Mutations in a nanobody designed against Mycobacterium LpqH

The starting design was a 116-residue nanobody (VHH), modelled against a mostly β-stranded face of the Mycobacterium lipoprotein LpqH.

Starting design: QVQLQESGGGLVQAGGSLRLSCVASGRGARMDFTVWFRQAPGKERKFVAAIDDRATSYAESVKGRFTISRDNAKNTVHLQMNSLKPEDTAVYYCHSWDYYNVGDYWGKGTQVTVSS

Target: MVCSTNEGRFSIAVGDMLTGVIVGLEPDASAVHSAGLGTVDGVVLSFTEGAPGNNATATKTGNSYKISGTATGVDNAGQQVSKTFEVDATCP

Modelled complex:
């Protein structure tokens, strides 16, 4: 996993380049702004702050983050689906 | 410095078509996973369409009328918008995740206005 600041924006990536989850959040874990889950079980899922049905929170203990929330996508039938996600990461 | 730029918006008559583009302009930037949203004045941001290496998806209100596609060689995502309706009027934003540089990017938005 990778913790990175890019263009002044803090991100945590877990997993590999084909199946990874990228979370954008405040370094102090006060807010989660985005999460890209990609395709999960045939549905492209994301969390975007401010989108209906999307929520996420994070806590930070030392350099460790626990991030959890609900991402959404739309299936082949055009129906919105929701899926919970959880990311645990330790930044150096 | 990585930036997303939307283009292709404008004023169009109902029933018309527009093709939006979202381009990552920074060196080495990737658009591995991209979502289009739209936001009308005073309304919530709404999902329109998404694409990654494995799937595409569309909001019910645009399915059959809009097509999302990706040109990896040009690092560009397109939204072809056909059979436009006045209710499609909004600022359209792209949001993309870059697994290589570990981050995500928003564009500044492009206005689409559909008159009756």
């Amino acid at each position: 996993m990778v913790c990175s600041t890019n263009e002044g924006r803090f991100s945590i990536a877990v997993g590999d380049m084909l199946t990874g989850v990228i979370v954008g959040l405040e370094p102090d874990a006060s807010a989660v702004h985005s999460a890209g889950l990609g395709t999960v079980d045939g549905v492209v899922l994301s969390f975007t702050e401010g989108a209906p049905g999307n929520n996420a929170t994070a806590t930070k203990t030392g350099n460790s983050y626990k991030i959890s929330g609900t991402a959404t996508g739309v299936d082949n039938a055009g129906q919105q689906v929701s899926k919970t996600f959880e990311v645990d990461a330790t930044c150096p | 410095q990585v930036q997303l730029q939307e283009s292709g918006g404008g004023l169009v008559q109902a029933g018309g078509s527009l093709r939006l583009s979202c381009v990552a302009s920074g060196r080495g930037a990737r658009m591995d996973f991209t979502v289009w949203f739209r936001q009308a004045p005073g309304k919530e941001r709404k999902f329109v369409a998404a694409i990654d290496d494995r799937a595409t998806s569309y909001a019910e209100s645009v399915k059959g009328r809009f097509t999302i596609s990706r040109d990896n060689a040009k690092n560009t995502v397109h939204l072809q918008m056909n059979s436009l309706k006045p209710e499609d009027t909004a600022v359209y934003y792209c949001h993309s995740w870059d697994y290589y540089n570990v981050g995500d990017y928003w564009g500044k938005g492009t206005q689409v206005t559909v008159s009756s």

Residues were numbered sequentially along each chain, not by an antibody scheme. In CDR3, binder Trp97 lay on target Ile22, Ala35, Gly36 and Ser46, binder Tyr99 touched target Ile22, and binder Asp104 formed a salt bridge with target Arg9. Phe33 of CDR1 covered a neighboring patch around target Gly36 and Val44, while CDR2 met target Thr39, Val44 and Val74. All structures and outcomes here were computed, and none was measured in an experiment.

Mutant 1. Incorporating T56S, W97E, Y99F and V102I was predicted to reduce affinity. Binder Thr56 had made no lasting contact, whereas Trp97, Tyr99 and Val102 all lay against the target. The mutant could not be placed reliably, so its contacts were unknown. A carboxylate facing target Ile22 and Ala35 may have been costly to bury, but its effect was not isolated.

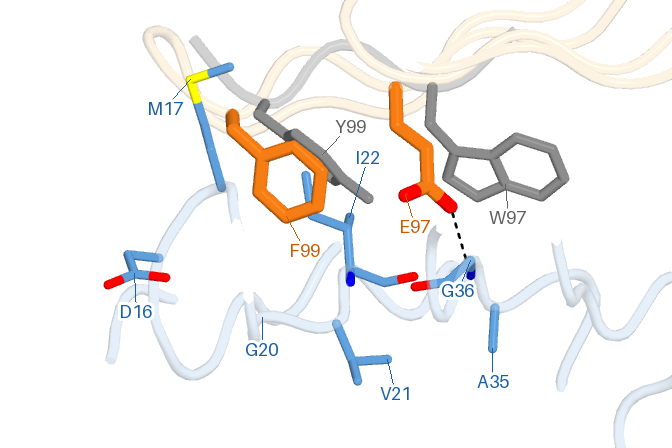
Y99F and W97E near target Ile22, Ala35 and Gly36, with old side chains in gray, new ones in orange and target residues in blue. These views use one predicted model apiece and draw its polar contacts as dashes; the text counts only contacts that most of the models share.

Mutant 2. When edited by F33L, V35M, D98E and Y105R, the binder was expected to bind less strongly. Of these binder residues, only Phe33 had been well engaged, spanning target Gly36, Gly38 and Val44 to Ser46. No dependable arrangement emerged for the mutant, leaving the cause open, and the starting design remained the running best.

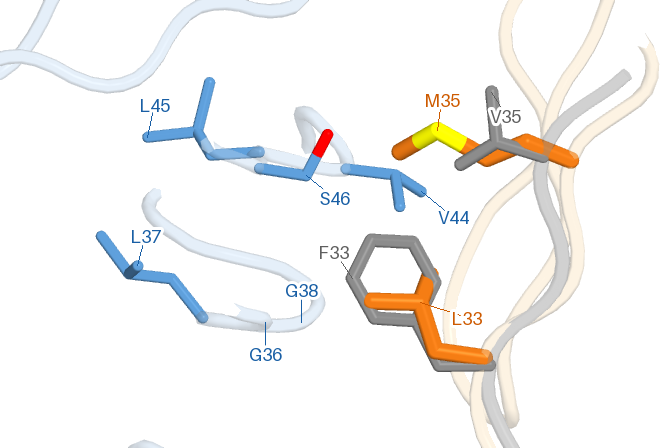
F33L and V35M near target Gly36, Val44 and Ser46.

Mutant 3. Following Y99W, predicted affinity increased relative to the running best. Tyrosine had reached only target Ile22, whereas tryptophan also covered target Gly15, Asp16, Met17, Gly20 and Val21. Binder Asp32 and Arg54 gained contacts with target Met17 and Leu18, respectively. The broad indole probably suited this loop because glycines leave the backbone open to a flat ring. Y99W was carried forward.

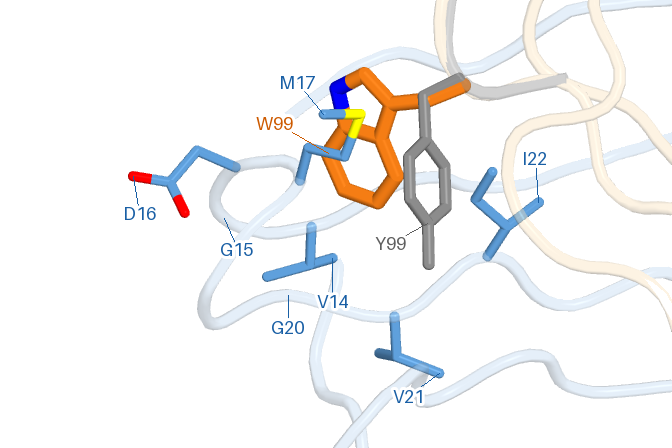
Y99W near target Gly15, Asp16, Met17, Gly20 and Ile22.

Mutant 4. With R54H, modelled binding stayed about level. Histidine rested against target Leu18 and Thr39 just as arginine had, suggesting that this contact did not require a long, charged side chain. The running best kept Arg54.

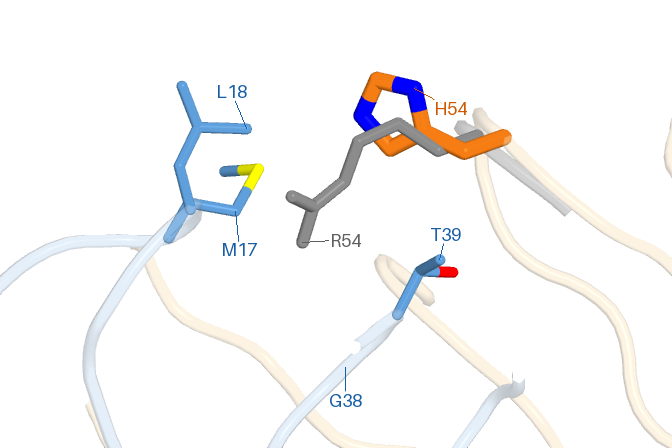
R54H near target Leu18 and Thr39.

Mutant 5. Within the binder, S57I and V102I together increased computed affinity. Binder Ser57 had hydrogen-bonded to the backbone of target Val74, and isoleucine exchanged that bond for packing against target Thr39, Gly42, Val43, Val44 and Val74. Binder Ile102 kept valine's partners, target Val2, Ser4 and Ala13. Extra nonpolar burial at either site could have outweighed the lost contacts, which included binder Phe37 on target Thr48. Both mutations entered the running best.

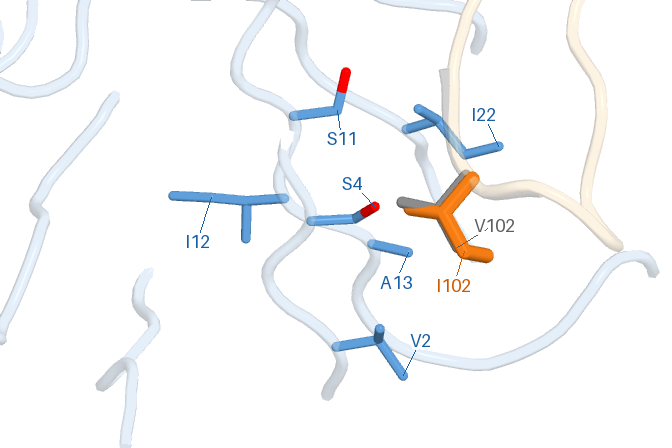
V102I near target Val2, Ser4 and Ala13.

Mutant 6. Incorporating D32R, I57M, W97Y and G103Y was predicted to reduce affinity sharply. Binder Arg32 hydrogen-bonded to the backbone of target Met17 and Gly20, and binder Tyr103 reached target Asn6 and Arg9. However, binder Met57 retained only target Val44 and Val74, binder Tyr97 lacked tryptophan's contact with target Ser46, and binder Trp99 lost target Val21. The new contacts apparently did not repay the disturbed packing, though no single mutation could be blamed.

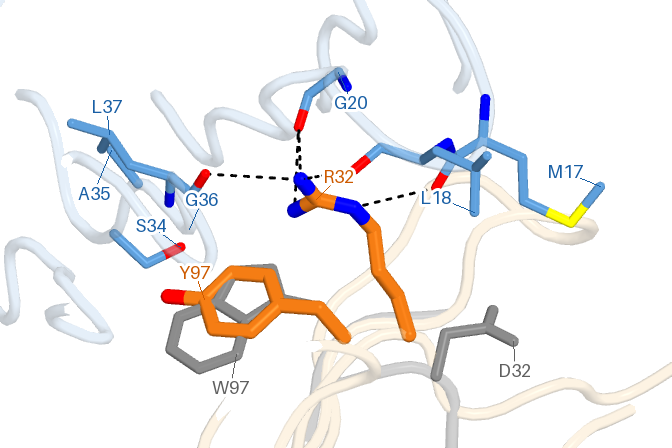
W97Y and D32R near target Met17, Gly20, Ala35 and Gly36.

Mutant 7. When edited by D32N, R54I, Y58F and G103R, the binder was expected to bind far less strongly. Contacts at binder positions 32 and 58 changed little. In the running best, binder Arg54 now hydrogen-bonded to the backbone of target Leu18 and Thr39, where isoleucine could offer only packing. Binder Arg103 formed a salt bridge with target Glu7 but also approached the positive target Arg9. Lost hydrogen bonds and charge repulsion were both plausible causes.

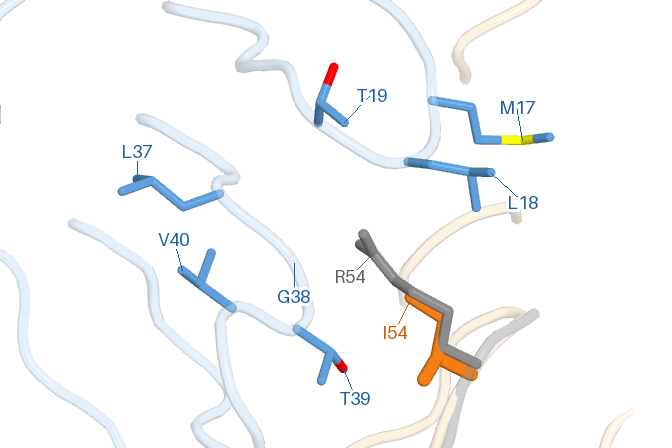
R54I near target Leu18 and Thr39.

Mutant 8. Following I102D, predicted affinity fell far below that of the running best. Aspartate still touched target Val2 and Ala13 and made a backbone hydrogen bond to target Ser4, but binder Trp99 lost its contact with target Ala13. Placing a charge against this largely nonpolar patch probably cost hydration without supplying a countercharge.

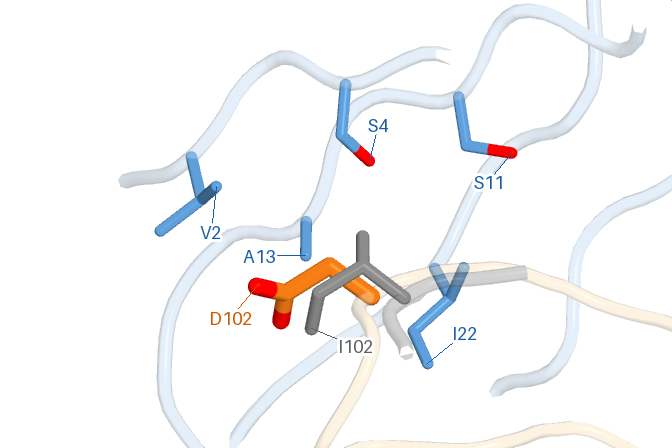
I102D near target Val2, Ser4 and Ala13.

Mutant 9. With W99L and G103W, modelled binding went down steeply. Binder Trp99 had covered the target loop around Met17, while binder Gly103 had only grazed target Ser11 and Ile22. The mutant's placement was too uncertain to assign contacts. Removing the indole, adding bulk at the glycine, or both may have unsettled CDR3.

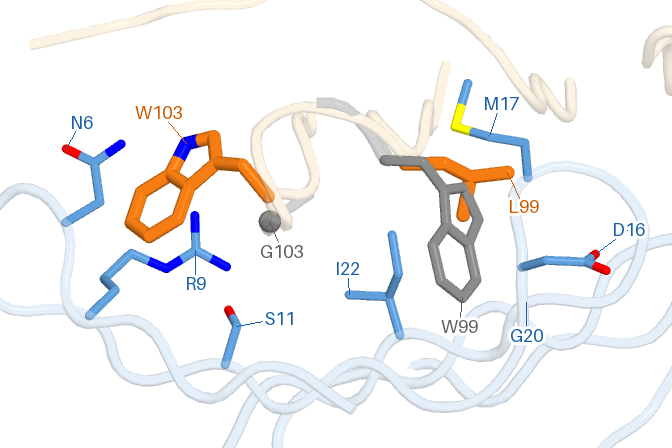
W99L and G103W near target Arg9, Ser11, Met17 and Ile22.

Mutant 10. The D104E mutation decreased the binder's computed affinity. Aspartate had held target Arg9 through a salt bridge and a backbone hydrogen bond, and had also hydrogen-bonded to target Ser34. Glutamate kept only the last of these. Since charge was conserved, the extra methylene probably misplaced the carboxylate in this setting.

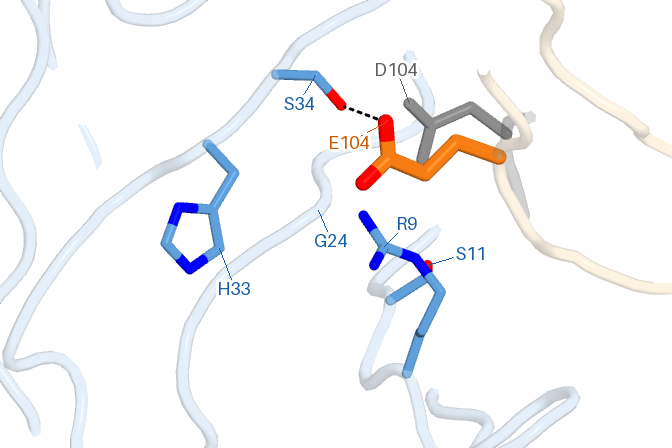
D104E near target Arg9 and Ser34.

Mutant 11. Incorporating Y58R and W99L was predicted to reduce affinity greatly. Binder position 58 remained at the fringe, skimming target Val74 and Gly78. Binder Leu99 kept target Met17, Gly20 and Ile22 but gave up target Ala13, Gly15, Asp16 and Val21, and binder Asp32, Phe47 and Asp52 also lost packing. Leucine seemed too small to replace the indole, although Y58R may have contributed.

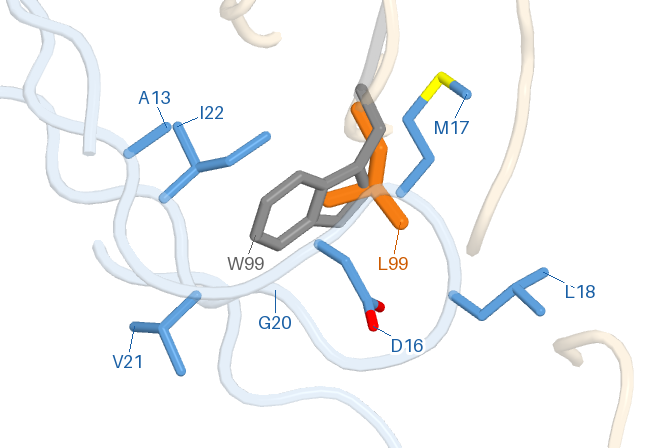
W99L near target Met17, Gly20 and Ile22.

Mutant 12. When edited by A50I and R54F, the binder was expected to bind much less strongly. Binder Ile50 reached only target Val44, as alanine had. Binder Phe54 lay on target Leu18 without arginine's hydrogen bonds. Nearby, binder Phe47 left target Val44 and Val74, and binder Asp52 lost its bond to the backbone of target Thr39. The bulky nonpolar side chains may have shifted this edge of the interface.

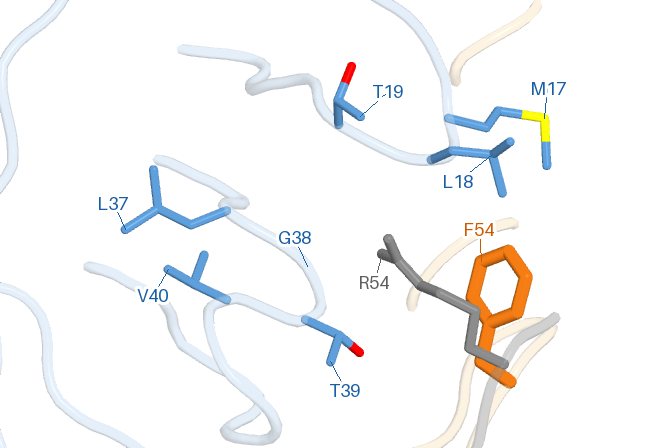
R54F near target Leu18 and Thr39.

Mutant 13. Following F33L, I57S, W97Y and D104E, predicted affinity rose above that of the running best, still mutant 5. Binder Leu33 touched only target Gly36, while binder Tyr97 packed on target Ile22 and Ser34 to Gly36 and hydrogen-bonded to the backbone of target Ala35 and Gly36. The restored binder Ser57 bonded to the backbone of target Val44 and Val74. Binder Glu104, unfavorable on its own, here preserved aspartate's bonds to target Arg9 and Ser34 and also touched target Gly24. The smaller leucine may have let tyrosine settle into bonds absent from mutant 6, but that pairing was not tested separately. All four mutations were carried forward.

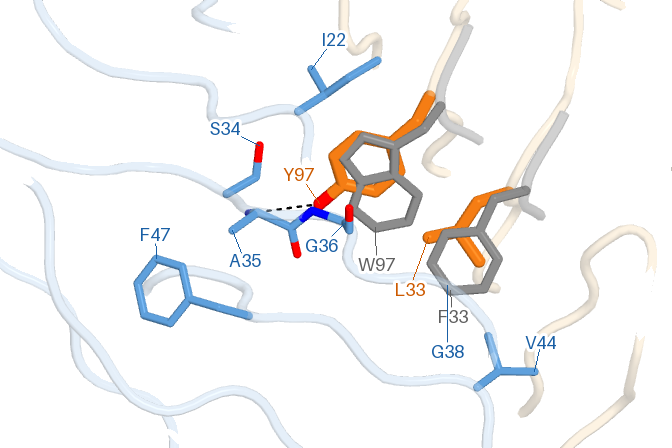
W97Y and F33L near target Ile22, Ser34, Ala35 and Gly36.

Mutant 14. With I102L and Y105F, modelled binding stayed essentially where it was. Binder Leu102 kept the contact with target Ala13 and the backbone bond to target Ser4, while shifting some packing from that serine to target Val2. Binder Phe105 met target Asn6 as tyrosine had. Neither the aliphatic branching nor the hydroxyl appeared important, and neither mutation was retained.

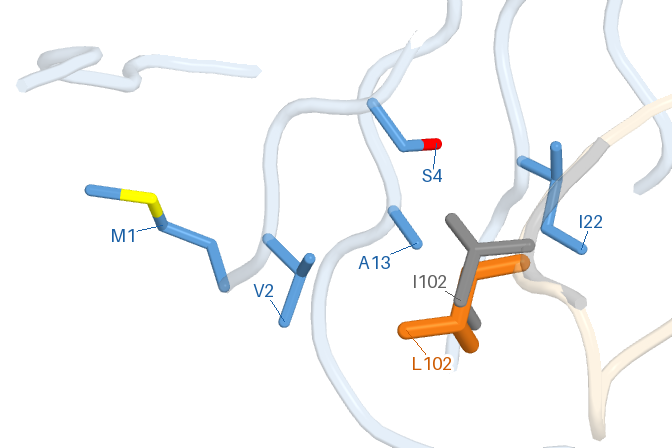
I102L near target Val2, Ser4 and Ala13.

Mutant 15. Together, D52Q and W99Y greatly decreased the binder's computed affinity. Binder Gln52 preserved the hydrogen bonds to target Thr39 and added packing on target Gly38 and Val44. Binder Tyr99 bonded to the backbone of target Gly36 but packed only on target Ile22, vacating the adjacent loop. That loss mirrored the gain in mutant 3 and was the likelier cause.

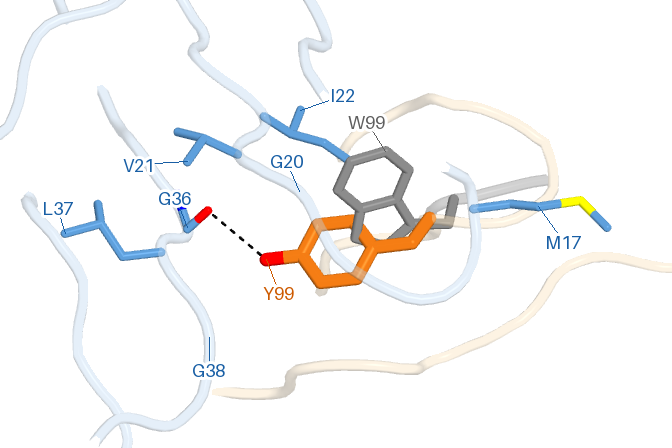
W99Y near target Met17, Ile22 and Gly36.

Mutant 16. Incorporating Y97R was predicted to reduce affinity severely. Tyrosine had combined ring packing with hydrogen bonds to the backbone of target Ala35 and Gly36, whereas the arginine mutant yielded no trustworthy placement. A flexible, charged side chain probably suited this uncharged surface poorly, consistent with the glutamate in mutant 1.

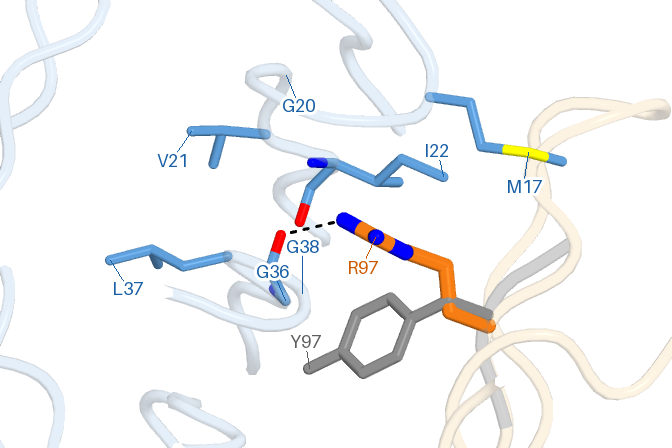
Y97R near target Ile22 and Gly36.

The best design overall was mutant 13, which differed from the start by F33L, W97Y, Y99W, V102I and D104E. Its interface was modelled with confidence, and its predicted binding was far better than that of the starting design.

Final design: QVQLQESGGGLVQAGGSLRLSCVASGRGARMDLTVWFRQAPGKERKFVAAIDDRATSYAESVKGRFTISRDNAKNTVHLQMNSLKPEDTAVYYCHSYDWYNIGEYWGKGTQVTVSS

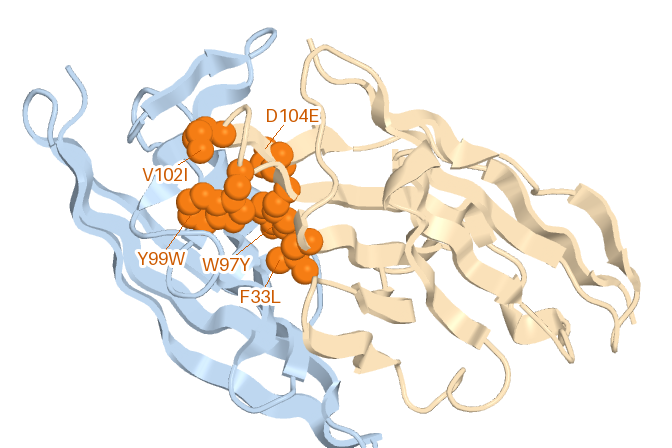
The final complex, with the target in pale blue, the binder in pale orange and side chains that differ from the start as orange spheres.

The predictions favored an interface carried largely by CDR3. The clearest preference was for tryptophan at binder position 99, spread over the target surface from Gly15 to Ile22. Binder position 102 suited an aliphatic residue, such as isoleucine or leucine, beside target Ala13. Binder position 97 suited an aromatic ring over target Ala35 and Gly36, with tyrosine accompanying binder Leu33 in the best combination. Binder position 104 called for an acid able to reach target Arg9, its best length depending on the other mutations. In CDR2, the best design placed polar groups against the target backbone, with binder Asp52 at target Thr39 and binder Ser57 at target Val44 and Val74.

The predictions disfavored charge at binder positions 97 and 102 and smaller side chains at 99. Bulky replacements for binder Ala50 or Gly103 and nonpolar replacements for binder Arg54 also appeared best avoided, although these were seen only alongside other mutations.